# Interface mutations in a minibinder against a Streptomyces anti-anti-sigma factor

The target was an anti-anti-sigma regulatory factor from Streptomyces.

Target sequence: MGRRPDIAMSSGRRGSHFGVDATKPVVVRIAGRVSPADVPCLCQELAARLVHSDAAEVICDVGELTHPGLAAVNALARLELTARRRGCRIRLRDARPELRSLLDLVGFGEVVL

Starting binder sequence: NEEEREEMRITIARLRELIGLFSKKHAAILAEIERRGGKDERLKKLAKDLLGLIIQRKAELARVEAALAA

This is the structural model for those sequences.
């Protein structure tokens, strides 16, 4: 029950509430263990942030994922599809070697910074 | 509307690309498992998980294709 991933999303573009700079990409942080049940929520939050953003890129901080398995890769693929629908690209920051290896294995390594 | 239809086309194109990439890698992993005599439990788990990913993306593709055709 209490094992939801920590999800922190921020935008560099929107008002004082977000500390926005119009030239900054949307930044999201994904931490902990990501389960299939989390993915719709993650995608909905990202889509909502992108409605209010003109950013060309979403930066995902993934260095604190605790279980970098294919469930996490699936979540990242779903987020990338969500971003592409809005004309944005996802870039992953701080991918640990294990996650990076899995991304390369499935052919998804292009998203890593 | 036409903006929504274009978004669906972008999603379909990317889904097809991902499914292709995942399927190619899945086939390569299955071949390697066979070459190793079927004993590598880590590779077998990766193959199973990657197949699940492929199935999920194919289901998503079918849903978006149906929505675009409507």

Every structure and every judgement of binding here came from computation, not from experiment.

## Helix 1 and helix 2 contacts

The first mutant, R14Q, greatly underperformed the starting design in silico. On binder helix 1, R14 had formed salt bridges with target E80 and E110 and lain against L81 and the like-charged R84. The mutant could not be placed reliably, perhaps because neutral glutamine gave up those bridges with little in exchange. The starting sequence remained the working design.

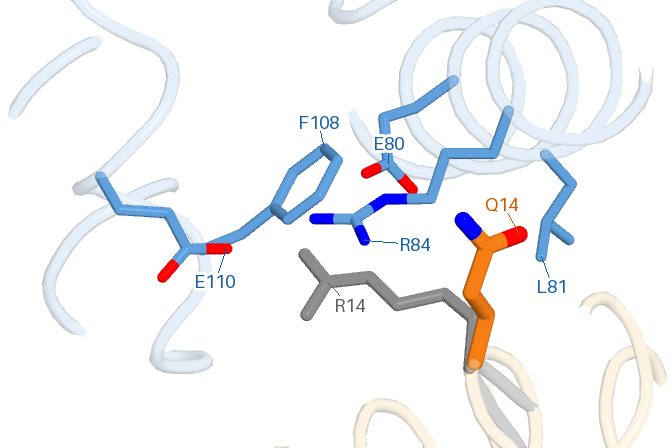
R14Q, laid onto the earlier pose near target E80, R84 and E110, with the old side chain gray, the new one orange and target residues blue. These views use one predicted model apiece and draw its polar contacts as dashes; the text counts only contacts that most of the models share.

L21K+F22V also underperformed by a wide margin. On helix 1, L21 had grazed target V106 and G107, while F22 had rested on V106. No dependable pose emerged; either the added charge or the loss of the ring may have suited this nonpolar patch poorly.

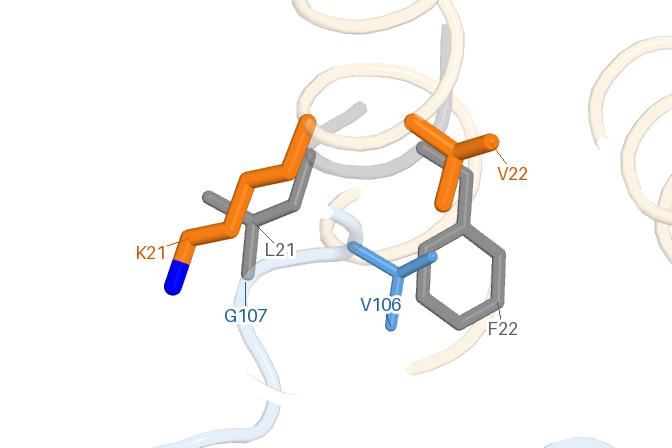
L21K and F22V beside target V106 and G107.

On helix 2, L46M+L53Y heavily underperformed the working design. Binder L46 had contacted target L70 and L105, and L53 had met target L70 and N74. Flexible methionine or bulky tyrosine may have fitted less well than leucine, but the modelled complex was too uncertain to tell.

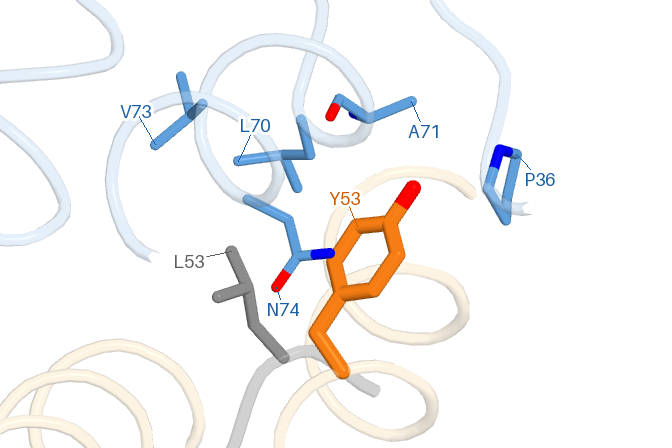
L53Y near target L70, V73 and N74.

R14A+F22D underperformed severely in silico. It removed the binder's salt bridges to target E80 and E110 and put a carboxylate where a ring had covered target V106. Either change could account for the lack of a credible pose.

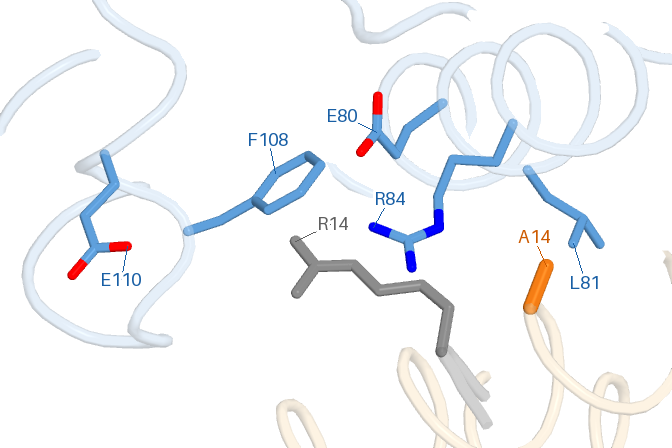
R14A near target E80, L81, R84 and E110.

T11Y+R14F underperformed too, though less steeply. Binder T11 had only brushed target L81 and R85, one helical turn from the salt bridges of R14. With aromatic rings at both positions, the binder's placement was doubtful, and neither mutation could be blamed individually.

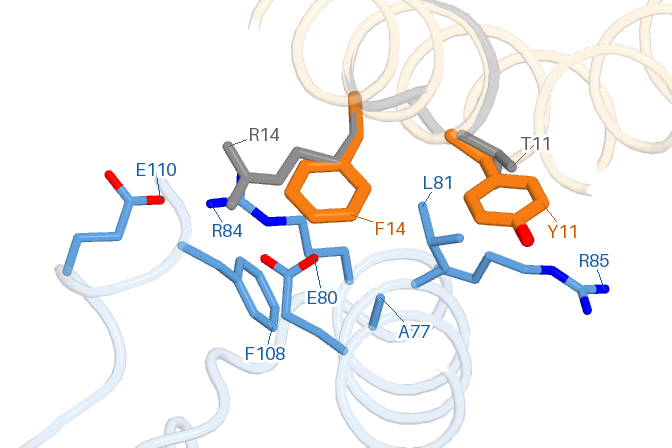
T11Y and R14F, laid onto the earlier pose, near target E80, L81, R84 and R85.

The mutant E7Y+L18R underperformed sharply. Binder E7 had been at the fringe, by target R85 and R86, whereas L18 had nestled against target L81 and F108. No reliable complex was predicted, plausibly because a charge is costly to bury between hydrophobic residues, although L18R was not tested alone.

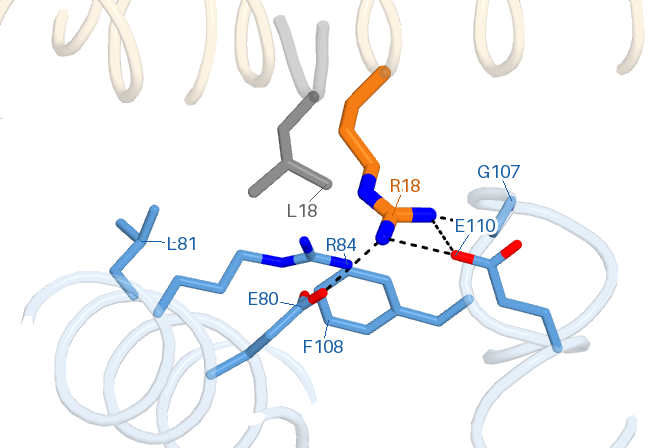
L18R near target L81, R84 and F108.

With T11R+R14K, the binder again greatly underperformed in silico, and its position was unresolved. Lysine kept the charge at binder position 14 but lacked the branched group with which arginine could engage target E80 and E110. The new R11 may also have been repelled by target R85.

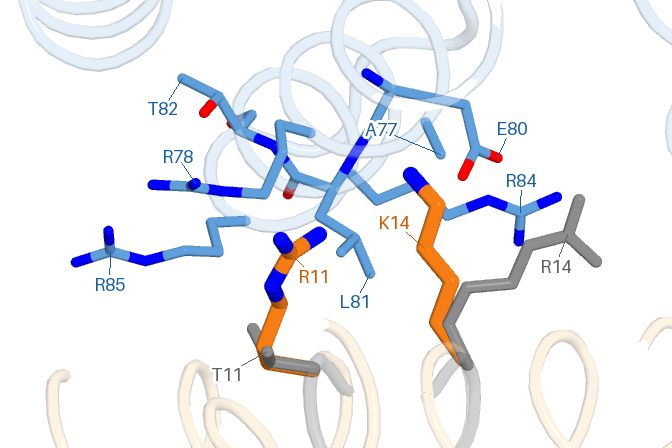
T11R and R14K, laid onto the earlier pose, near target E80, L81, R84 and R85.

D49E+L53G underperformed the working design by a large margin. Both original helix 2 residues had touched target L70, and the mutant had no trustworthy pose. Glutamate merely lengthened an acid, while glycine removed a side chain and tends to destabilize helices, making it the likelier, though unproven, cause.

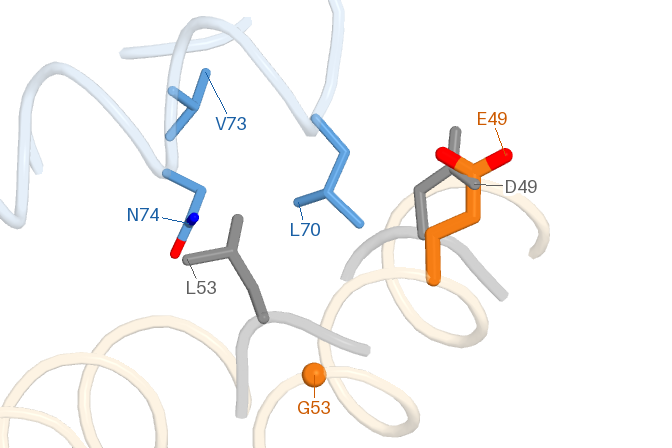
D49E and L53G beside target L70, V73 and N74.

L15F+L53F likewise underperformed badly. Binder L15 had leaned on target L81, and L53 on target L70 and N74. Both sites stayed hydrophobic, yet no convincing arrangement was found, suggesting that shape mattered at one or both.

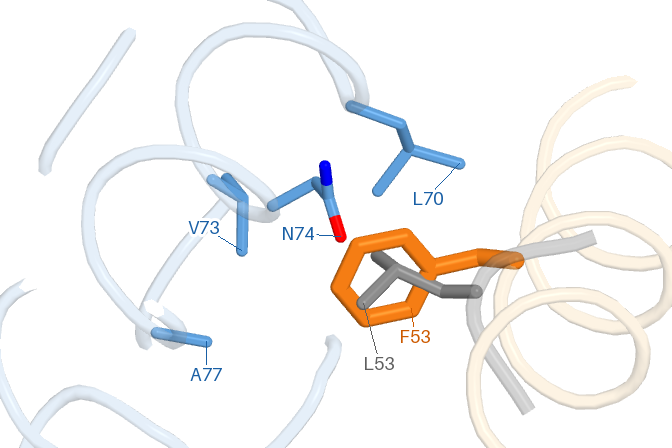
L53F near target L70, V73, N74 and A77.

## Around target R78 and R85

R14D+R57Q far outperformed the starting sequence in silico and became the working design. In a shifted pose, binder D14 kept contact with target L81 and formed a salt bridge with R85, replacing the old bridges to E80 and E110. On helix 2, Q57 preserved the hydrogen bond to target N74 without holding a positive charge beside target R78.

Binder I10 moved from target R84 to R85, and binder L15 from target L81 to R78. Removing two arginines from opposite an arginine-rich helix probably relieved repulsion, though this mutant could not apportion the credit.

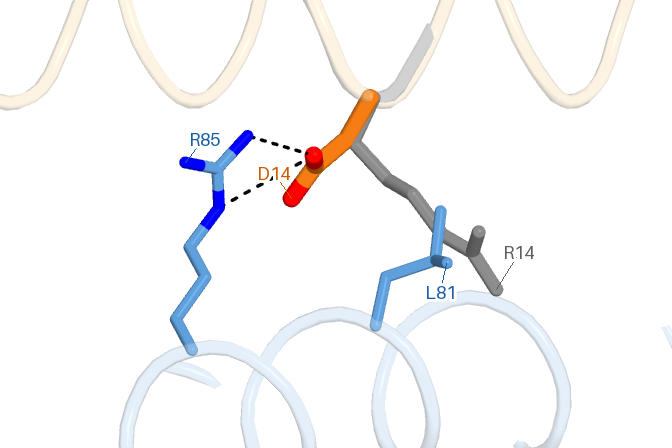
R14D beside target L81 and R85, with the old binder laid onto the new pose.

E60R strongly underperformed the new working design. On helix 2, E60 had formed a salt bridge with target R78; the arginine instead hydrogen-bonded to the backbone of target P36. Binder L18 and F22 also lost contact with target F108 and V106, respectively. An acid appeared to be the better neighbour for R78.

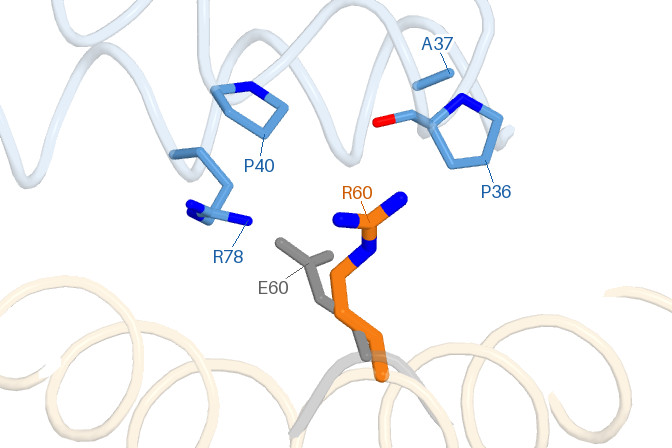
E60R near target P36 and R78.

The reversion Q57R underperformed in silico. It lost the hydrogen bond to target N74 and returned a like charge to the vicinity of target R78, while the same L18 and F22 contacts disappeared. Glutamine at binder position 57 thus contributed in its own right, at least alongside D14.

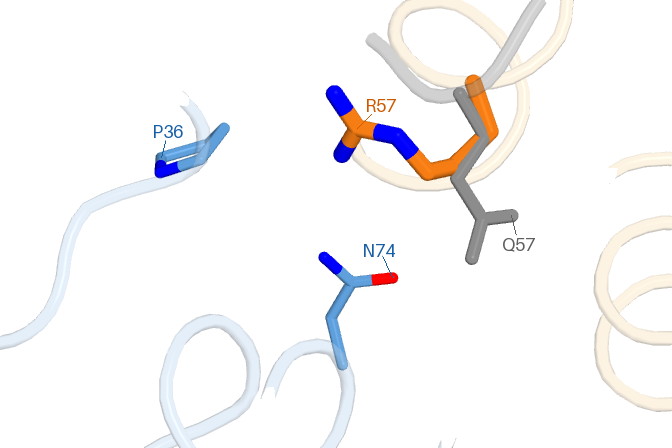
Q57R near target P36 and N74.

I10W performed on a par with the working design and was not retained. Binder I10 had touched target R85, and tryptophan reached R86 as well. Extra contact with these flexible, charged side chains seemed to add little.

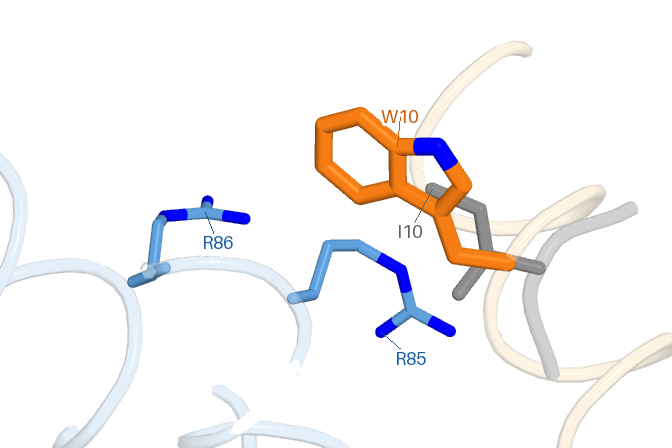
I10W beside target R85 and R86.

L15D underperformed the working design. The aspartate turned a packing contact with target R78 into a salt bridge, but binder L18 and L21 came away from target F108, and F22 from target V106. The new ion pair apparently did not repay the lost hydrophobic packing.

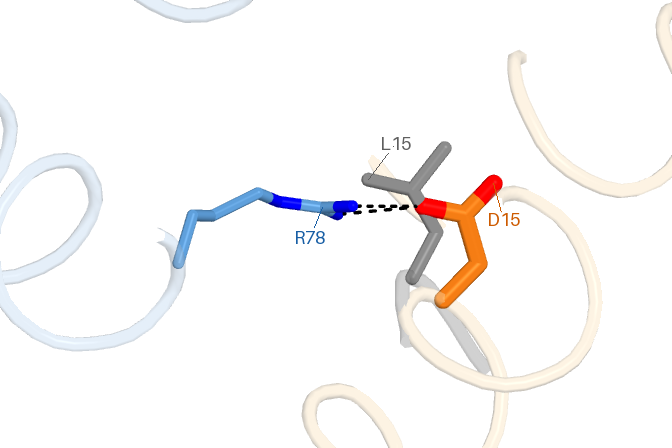
L15D beside target R78.

## Around target L105 and L81

L46Y roughly matched the working design in silico, and leucine was kept. On helix 2, tyrosine maintained the contact with target L105 and added L102. The site evidently had room for a ring, but the added contact brought no clear benefit.

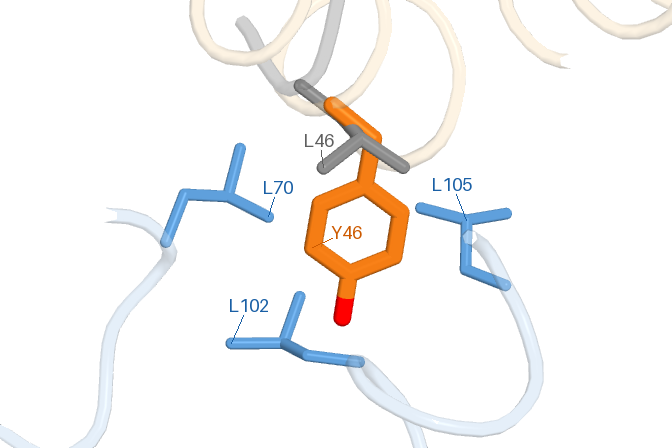
L46Y near target L70, L102 and L105.

D14F outperformed the working design in silico and was carried forward. The salt bridge to target R85 was lost, and the ring lay across target A77, E80, L81 and R84. As the pose shifted, binder T11 met target L81 and hydrogen-bonded to R85, while binder L15 left target R78.

Covering the target's alanine, leucine and the aliphatic stems of their charged neighbours probably outweighed one ion pair. F14 had also been present in the underperforming T11Y+R14F, so its value appeared to depend on having T11, Q57 or both.

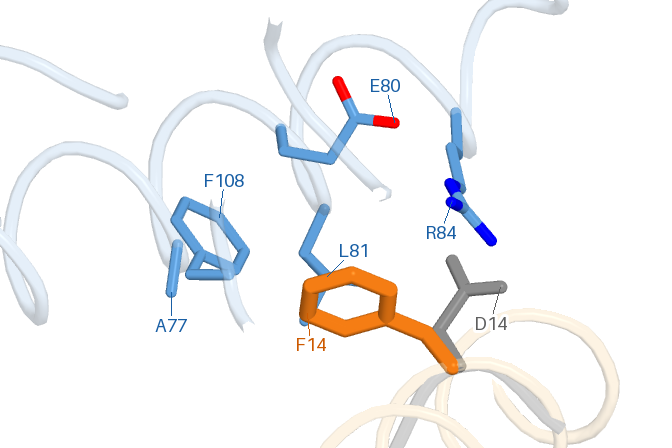
D14F near target A77, E80, L81 and R84, with the old binder laid onto the new pose.

I10L left performance essentially unchanged and was not adopted. Leucine kept contact with target R85 but not R84. Elsewhere, target R78 exchanged its salt bridge with binder E60 for a hydrogen bond with Q57, one of several rearrangements that may have cancelled out.

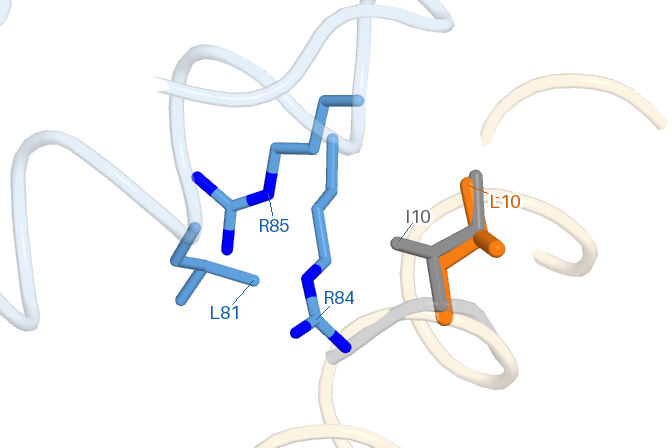
I10L near target L81, R84 and R85.

## The interface as a whole

The best design of the series carried R14F+R57Q relative to the starting sequence, which it far outperformed in silico, and its interface was predicted with confidence.

Final binder sequence: NEEEREEMRITIAFLRELIGLFSKKHAAILAEIERRGGKDERLKKLAKDLLGLIIQQKAELARVEAALAA

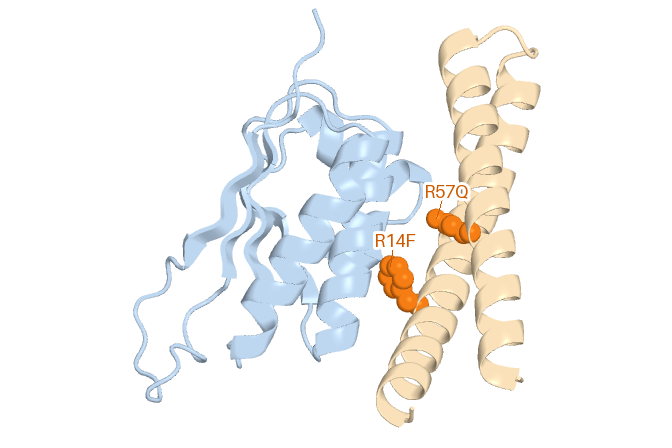
The final complex, with the target pale blue, the binder pale orange and the mutated side chains F14 and Q57 as orange spheres.

The predictions favored a hydrophobic binder face bordered by neutral or acidic partners for the target's arginines. On helix 1, F14 covered the surface around target L81, L18 and F22 met target F108, and F22, K25 and I29 lined the stretch from target L105 to G107. On helix 2, L46 contacted target L70, L102 and L105, L50 met target V106, and L53 met target N74. At the border, binder T11, E17 and E60 paired with target R85, R84 and R78, respectively. Neutral glutamine was preferred to arginine at binder position 57, while positions 10 and 46 tolerated other large, mostly nonpolar side chains.

The predictions disfavored positive charge at binder positions 57 and 60, near target R78, and an aspartate at position 15 that gained a salt bridge as packing was lost. Mutants replacing binder L18, F22 or L53 all fared poorly, which argued for keeping these hydrophobic residues, although each was changed only together with another.